# Nanobody designs against 7,8-dihydroneopterin aldolase

The target is 7,8-dihydroneopterin aldolase from Alphaproteobacteria.

Target sequence: MYRIFVRDLVLFVEVGVYESEKNRQQRIRLNIELDCEDTIAAAQDRIRGVVCYFSVVERIRAMLAEGHINLIETVADRAALLCLEDTRVHEARVTVEKLDVLDDAASVGVTVSRRR

Starting nanobody, numbered sequentially along the chain: EVQLQESGGGLVQAGGSLRLSCAASGSTSNIRITGWYRQAPGKQREVVAVIYRLGYTQYVDSVKGRFTISRDNAKNTVYLQMNSLKPEDTAVYYCNVLFYRGGLEDEWGKGTLVTVSS

Structure prediction before any mutation:
């Protein structure tokens, strides 16, 4: 098993249940960890042989661009399930944080972990 | 440490244009994202446009096609070109930078007022 990660990915998305959060974007921070089947030797130094973190990020961007999502729990869950669509991913852990909700907290957030 | 100096706000007629500038000084090599936000009276601050270190940009739908964010790396300055301005664009506009200094941190400008009269 090897682990890929995306650390402190900041995205600007429509998320939240309150009317003040509708029709506007807010910044969220994602932290992603994927436990992957060890294919490194078989990959022969080719990107196709390993899980591509650029592809993971772009798929998450596309999912979030499809429309407003009410809950960051839903964002984290959908992102984790998206990552598991690559059969070489055995577990996906996704943390999603809103950075601008509370004046006296750095963030509020949720972590979702999904396994094959 | 990063310091931000905003400029370019003012009063303009509907349909007009303004260009906002956000000049960054200090430890600017670690800036990852620069953005423009706005806050209208009685409303929450909202993101308007952002530019990532590698050049990717993103806009809120209400300004898409009218506003352009750009960067001059030689001057450490990010611009917001605002065209076809509407009264609903009236707000205080803030510059924000996200930068890395032992962790991900941000810094805000003091804001510049944009007033669009009908």
């Amino acid at each position: 098993m090897y682990r890929i990660f995306v650390r402190d990915l900041v995205l600007f998305v429509e998320v939240g249940v309150y009317e003040s959060e509708k029709n506007r974007q807010q910044r969220i921070r994602l932290n992603i960890e994927l436990d992957c089947e060890d294919t490194i030797a078989a990959a022969q130094d080719r990107i196709r042989g390993v899980v591509c973190y650029f592809s993971v990020v772009e798929r998450i961007r596309a999912m979030l661009a499809e429309g407003h999502i009410n809950l960051i729990e839903t964002v984290a869950d959908r992102a984790a399930l998206l990552c598991l669509e690559d059969t070489r991913v055995h577990e996906a852990r996704v943390t999603v944080e809103k950075l601008d909700v509370l004046d006296d907290a750095a963030s509020v957030g949720v972590t979702v972990s999904r396994r094959r | 440490e990063v310091q931000l100096q905003e400029s370019g706000g003012g009063l303009v007629q509907a349909g007009g244009s303004l260009r906002l500038s956000c000049a960054a000084s200090g430890s600017t090599s670690n800036i990852r994202i620069t953005g423009w936000y706005r806050q209208a009276p009685g409303k929450q601050r909202e993101v308007v446009a952002v530019i990532y270190r590698l050049g990717y940009t993103q806009y809120v739908d209400s300004v898409k096609g009218r506003f352009t964010i750009s960067r001059d790396n030689a001057k450490n300055t990010v611009y917001l070109q605002m065209n076809s301005l509407k009264p609903e664009d009236t707000a205080v506009y803030y510059c924000n930078v996200l930068f890395y200094r032992g962790g991900l941190e941000d810094e805000w400008g003091k804001g510049t007022l944009v007033t669009v009269s009908s």

Every structure here, and every gain, loss or lack of change, is a computed estimate rather than a measurement.

## Ile33Leu

In the starting design, which is the first reference, CDR1 residue Ile33 rests against the target's Val10 and Phe12. With leucine in its place, the design ranks worse and is set aside. It cannot be placed on the target with confidence, so there are no new contacts to examine. The two side chains are equally large and similarly hydrophobic, which suggests that the position of the branch matters in this background.

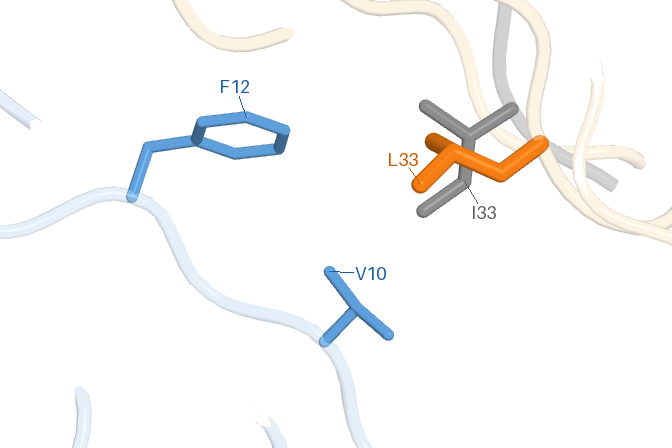
Ile33Leu beside the target's Val10 and Phe12, with the old side chain in gray, the new one in orange and target residues in blue. In every panel, a dashed line is a polar contact in that particular model; the discussion ignores those that don't recur across predictions.

## Asp106Pro

Proline replaces Asp106, a CDR3 residue that forms a salt bridge with the target's Arg27. The result is a poorer predicted binder, and the reference stays. No reliable binding mode emerges. Proline removes the negative charge and also constrains the backbone, and this design alone cannot separate the two effects.

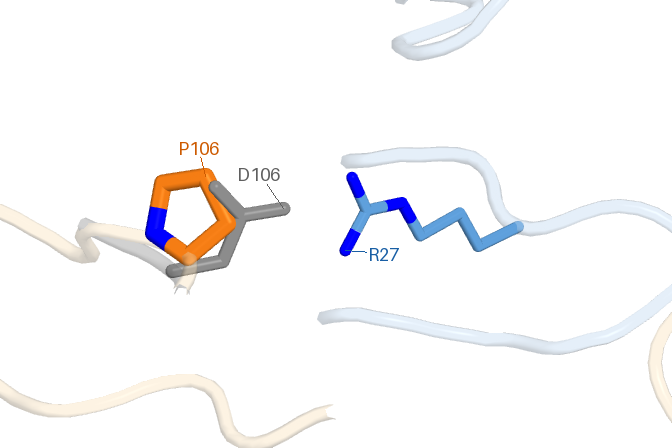
Asp106Pro, laid onto the reference's pose, with the target's Arg27.

## Tyr56Arg

Tyr56 in CDR2 only grazes the target's Arg61. Changing it to arginine gives a design that ranks better and becomes the reference.

Arg56 forms a salt bridge with the target's Glu58 and lies against Arg61, both helix residues. The new charge pair probably outweighs the repulsion between the neighboring arginines, whose flat guanidinium groups can tolerate close contact when an acidic partner is nearby.

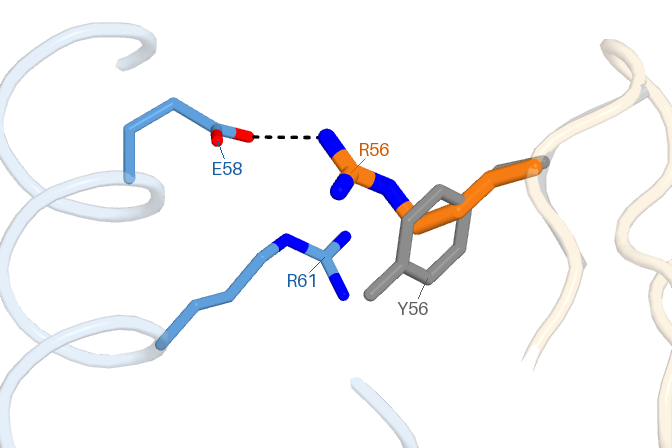
Tyr56Arg with the target's Glu58 and Arg61.

## Gln58Ile

The nanobody's Gln58, in CDR2, hydrogen-bonds to the target's Phe12 backbone and to Gln25. The isoleucine version ranks about level with the reference and is not adopted.

Ile58 has no polar side-chain group and only brushes those target residues, while the nanobody's Ile33 loses its contact with Phe12. The glutamine's hydrogen bonds seem to add little overall, perhaps because they replace similar bonds to water.

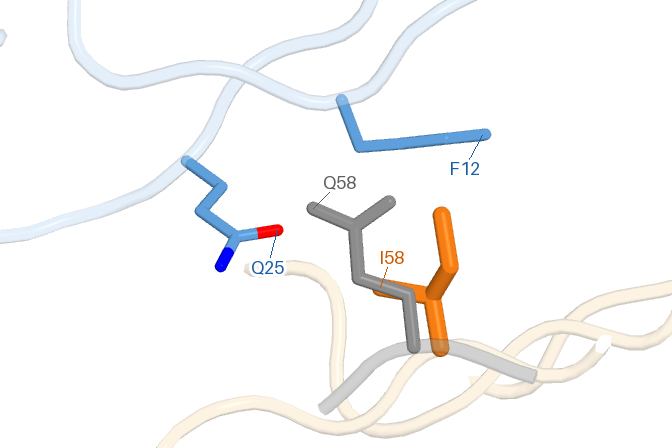
Gln58Ile with the target's Phe12 and Gln25.

## Tyr52Gln

This mutation puts glutamine at CDR2 position 52, where tyrosine hydrogen-bonds to the backbone of the target's Val10 and sits against Phe12. It makes a poorer predicted binder and is dropped.

Gln52 keeps neither interaction and has only a faint contact with the target's Arg61. Although glutamine can form hydrogen bonds, it probably lacks the reach and rigid ring that let tyrosine meet the strand's backbone while covering a hydrophobic side chain.

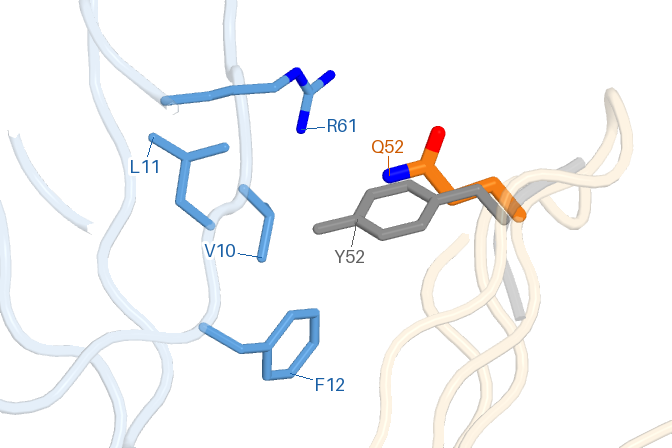
Tyr52Gln with the target's Val10, Leu11, Phe12 and Arg61.

## Gln58Leu/Leu104Ile

Here leucine replaces the nanobody's Gln58, with its hydrogen bonds to the target's Phe12 backbone and Gln25. Isoleucine replaces CDR3 residue Leu104, which in this reference lightly touches the target's Val10 and Arg29. Together they rank worse, and neither is kept.

Leu58 settles against the target's Phe12, and Ile104 against Asp8 and Arg29, but the nanobody's Tyr52 no longer lies on Phe12. Leu58 may be competing with the tyrosine for that ring, though the loss cannot be assigned to either mutation alone.

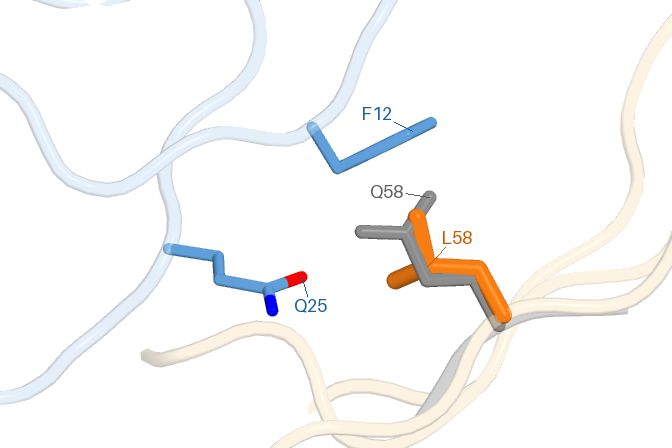
Gln58Leu with the target's Phe12 and Gln25.

## Tyr59Trp/Leu104Arg

Tyr59 in CDR2 skims the target's Gln25, and Leu104 skims its Val10 and Arg29. With tryptophan and arginine at these respective positions, the design is a poorer predicted binder, so the reference is unchanged.

Trp59 remains marginal to Gln25, and Arg104 finds no steady partner. Elsewhere, the nanobody's Arg32 gains a hydrogen bond to the target's Asp8 backbone, Arg101 a salt bridge with Asp8, and Glu105 a salt bridge with the target's Arg29. These additions do not explain the decline, but they show that extra polar contacts need not improve a design.

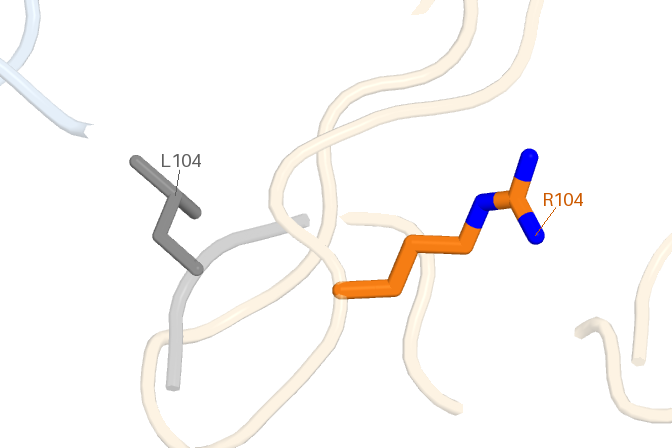
Leu104Arg, with the reference nanobody laid onto the new pose and no target residue near enough to draw.

## Tyr52Glu/Leu98Val

Glutamate replaces Tyr52, which contacts the target's Val10 backbone and Phe12 ring. Valine replaces Leu98, a CDR3 residue lying against the target's Val10 and Arg27. This design ranks far worse and is discarded.

Its position on the target is uncertain. One mutation brings a charge to a hydrophobic patch and the other shortens a side chain on that same patch. Either could be harmful, and their shares are unknown.

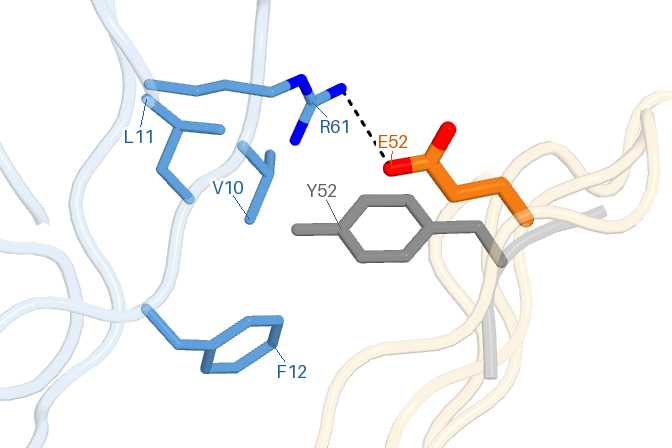
Tyr52Glu with the target's Val10, Leu11, Phe12 and Arg61.

## Asp106Thr

The nanobody's Asp106, salt-bridged to the target's Arg27, is now changed to threonine. A far poorer predicted binder results, with no dependable pose, and aspartate stays. Threonine is small and polar and lacks proline's backbone restriction, so the missing charge becomes the likelier explanation for both losses.

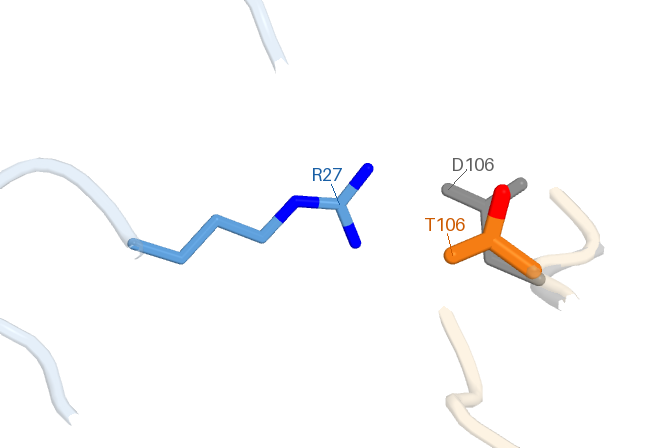
Asp106Thr, laid onto the reference's pose, with the target's Arg27.

## Asp106Leu

Leucine is next to replace Asp106 opposite the target's Arg27. The design ranks far worse and is not retained. Again the complex cannot be modelled with confidence. Leucine resembles aspartate in its branching but offers arginine no charge partner, which supports the inference that shape alone is insufficient here.

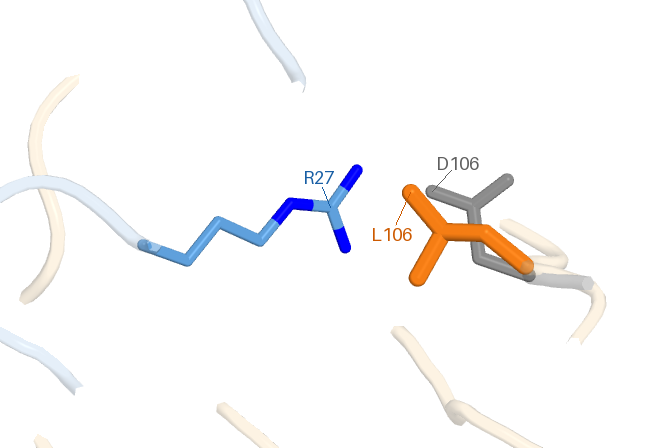
Asp106Leu, laid onto the reference's pose, with the target's Arg27.

## Leu98Met

The nanobody's Leu98, in contact with the target's Val10 and Arg27, becomes methionine. This is a better predicted binder and takes over as the reference, carrying Tyr56Arg with it.

Met98 touches the same target residues, so the gain is not explained by a new partner. Its longer, flexible side chain may fit more closely between the valine and the aliphatic part of the arginine.

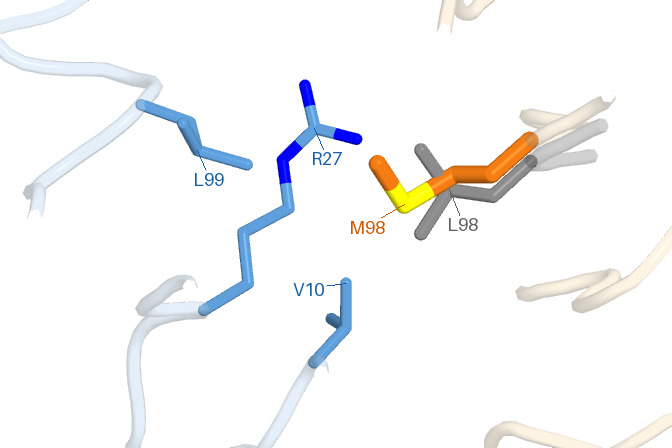
Leu98Met with the target's Val10, Arg27 and Leu99.

## Ile33Leu with Arg56 and Met98

In the current reference, the nanobody's Ile33 rests on the target's Val10. Leucine at this position now leaves the ranking essentially unchanged, and isoleucine is retained.

Leu33 reaches the target's Phe12 as well as Val10. However, the nanobody's Tyr52 loses contact with Phe12, and framework residue Gln44 loses its hydrogen bond to the target's Ser20. These changes may offset one another. Since the same mutation ranks worse in the starting design, its effect appears to depend on the rest of the nanobody.

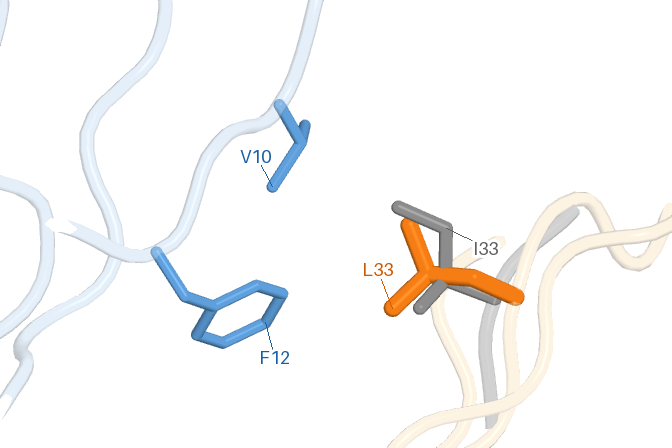
Ile33Leu with the target's Val10 and Phe12.

## Arg56Tyr

This mutation restores the original tyrosine in place of Arg56, which pairs with the target's Glu58 and lies along Arg61. The reversion ranks worse, so arginine remains.

Tyr56 once more makes only a glancing contact with Arg61, and the salt bridge is gone. Arginine thus wins with either leucine or methionine at nanobody position 98, strengthening the case that its charge pair is useful.

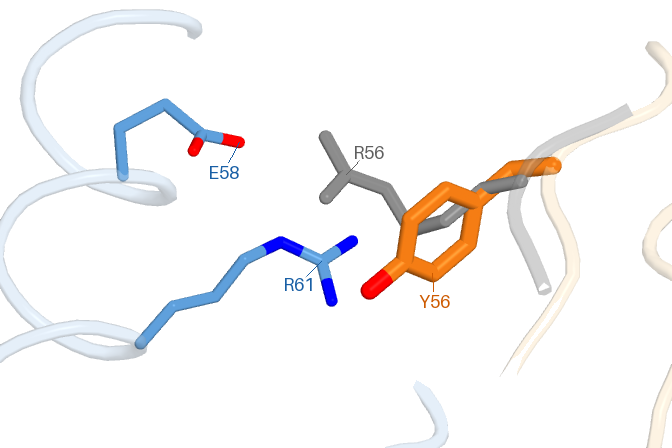
Arg56Tyr with the target's Glu58 and Arg61.

## Leu104Asp

In this reference, the nanobody's Leu104 lies against the target's Asp8. Substituting aspartate yields a far poorer predicted binder, which is rejected.

Asp104 forms a salt bridge with the target's Arg29, and the nanobody's Arg32 gains a hydrogen bond to the Asp8 backbone. Meanwhile the nanobody loses hydrogen bonds from Gln44 to the target's Ser20, from Asn96 to Arg27 and from Tyr100 to Asp8. The new charge, perhaps repelled by Asp8 and drawn toward Arg29, seems to shift the interface at a cost the salt bridge cannot repay.

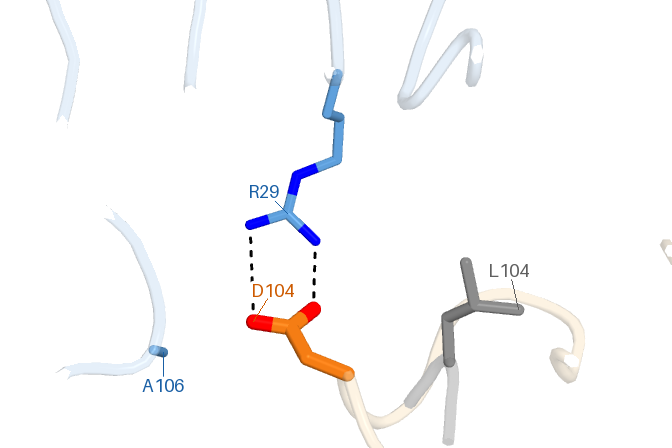
Leu104Asp, with the reference nanobody laid onto the new pose, near the target's Arg29 and Ala106.

## Leu104Ala

Alanine trims back the nanobody's Leu104 side chain where it meets the target's Asp8. The design ranks worse, and leucine is kept.

Ala104 has just a slight contact with the target's Arg29. The nanobody also loses the Gln44 hydrogen bond to the target's Ser20, the Asn96 bond to Arg27 and the Tyr52 contact with Phe12. Since alanine introduces no charge, leucine's size and shape probably help seat CDR3 and, through it, more distant residues.

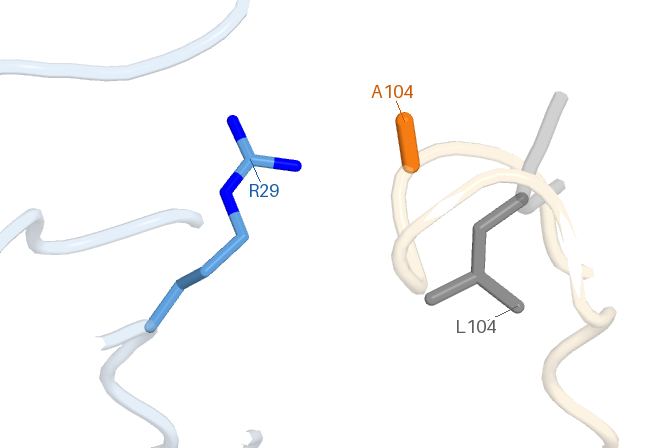
Leu104Ala, with the reference nanobody laid onto the new pose, near the target's Arg29.

## Arg56Pro/Leu104Arg

Proline replaces Arg56, which engages the target's Glu58 and Arg61, while arginine replaces Leu104 beside the target's Asp8. The combination is a far poorer predicted binder and goes no further.

No trustworthy pose is found. The design gives up the CDR2 salt bridge, may distort that loop and puts a charge in place of the CDR3 leucine. All are plausible costs, but they cannot be separated.

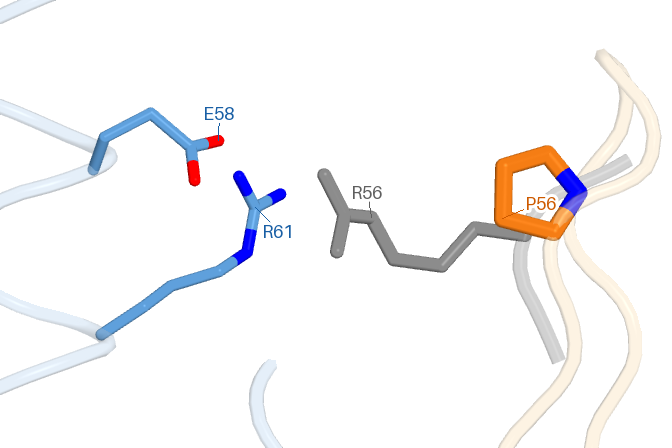
Arg56Pro, laid onto the reference's pose, with the target's Glu58 and Arg61.

## Tyr100Phe/Asp106Tyr

In CDR3, Tyr100 hydrogen-bonds to the target's Asp8, and Asp106 pairs with its Arg27. Changing them to phenylalanine and tyrosine, respectively, ranks far worse and leaves the reference in place.

The binding mode is again unresolved. Phe100 lacks the hydroxyl and Tyr106 lacks the charge. Given the earlier substitutions of Asp106, that mutation could be enough, so this design says little about the hydroxyl by itself.

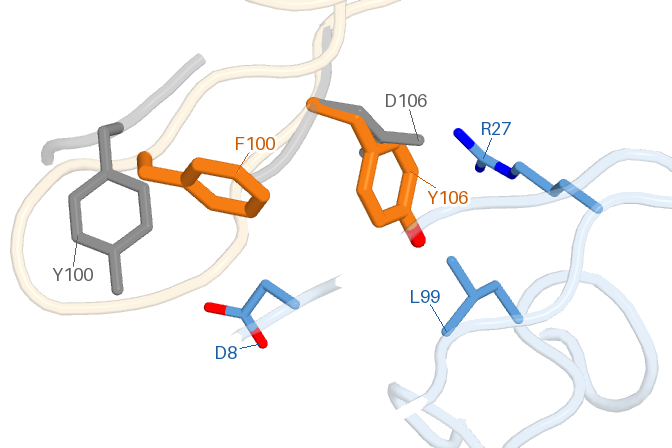
Tyr100Phe/Asp106Tyr, laid onto the reference's pose, with the target's Asp8, Arg27 and Leu99.

## Gln58Ile/Phe99Tyr

Isoleucine replaces the nanobody's Gln58, which hydrogen-bonds to the target's Phe12 backbone and Gln25. Tyrosine replaces its Phe99, a CDR3 residue with no consistent target contact. The pair ranks better, and both mutations enter the new reference.

Ile58 only brushes Phe12 and Gln25, and Tyr99 has no steady partner either. However, the nanobody's Leu104 gains a backbone hydrogen bond with the target's Arg29, hinting at a subtle adjustment of CDR3. Gln58Ile alone is neutral in an earlier background, but that reference lacks Met98 and Phe99Tyr is never tested alone, so neither mutation can claim the gain.

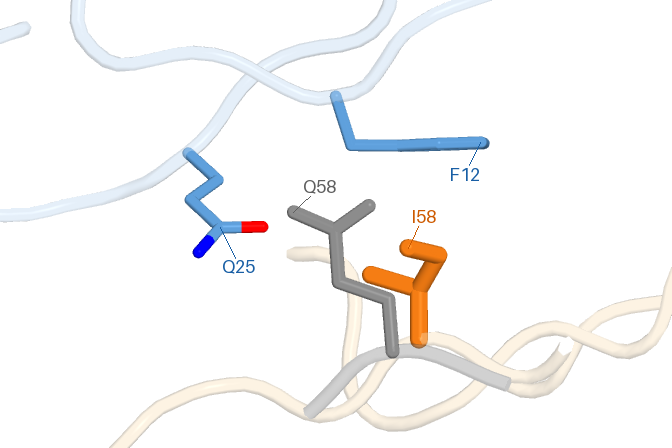
Gln58Ile with the target's Phe12 and Gln25.

## Tyr100Trp

The nanobody's Tyr100, hydrogen-bonded to the target's Asp8, is enlarged to tryptophan. This makes a poorer predicted binder, and tyrosine is retained.

Trp100 spreads against the target's Arg7 and Asp8, and the nanobody's Leu104 gains a backbone hydrogen bond with Asp8, but the bond from position 100 disappears. A well-placed hydroxyl probably suits this charged loop better than a larger aromatic surface.

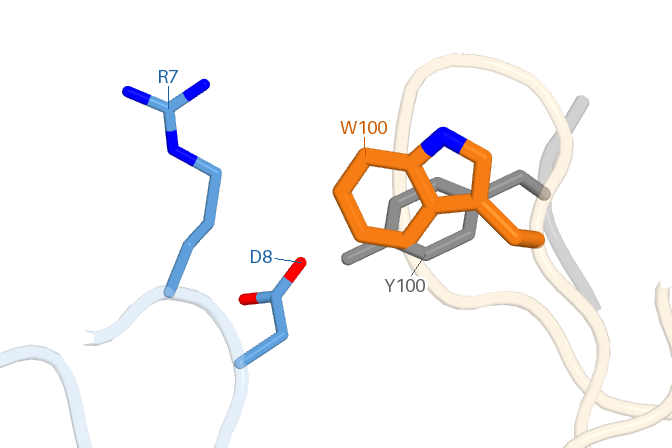
Tyr100Trp with the target's Arg7 and Asp8.

## The best design and what the predictions favor

The best design carries Tyr56Arg/Gln58Ile/Leu98Met/Phe99Tyr. It ranks far better than the starting nanobody, although its predicted interface is only moderately confident.

Its sequence: EVQLQESGGGLVQAGGSLRLSCAASGSTSNIRITGWYRQAPGKQREVVAVIYRLGRTIYVDSVKGRFTISRDNAKNTVYLQMNSLKPEDTAVYYCNVMYYRGGLEDEWGKGTLVTVSS

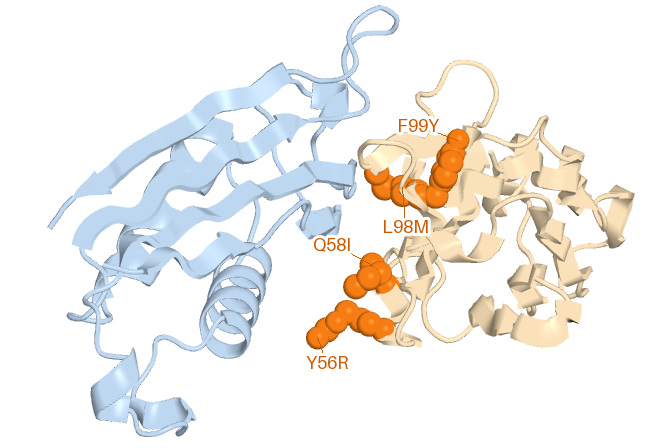
The whole final complex, with the target in pale blue, the nanobody in pale orange and side chains that differ from the start as orange spheres.

The predictions favor hydrophobic cover for the target's strand residues Val10 and Phe12. The nanobody's Ile33 and Met98 meet Val10, while Val47 and Val50, neither of them varied, meet Phe12. Methionine is preferred to leucine at 98. Tyrosine is preferred at 52, where it reaches the Val10 backbone. Position 58 can do without its hydrogen bonds, and the best design has isoleucine there alongside Tyr99.

Around this patch, the predictions favor specific polar partners. The clearest is the nanobody's Asp106 opposite the target's Arg27, since every replacement tried ranks worse and leaves the pose uncertain. Position 56 favors arginine, paired with the target's Glu58, and position 100 favors tyrosine, bonded to Asp8. The untested Asn96 and Gln44 add hydrogen bonds to the target's Arg27 and Arg24, respectively. Position 104 favors leucine, despite the charged target residues around it.

The changes to avoid, on these predictions, are removing the charge at nanobody position 106 or 56, replacing the tyrosines at 52 and 100, and shrinking or charging Leu104. A new salt bridge appears worthwhile only when the rest of the interface stays in place.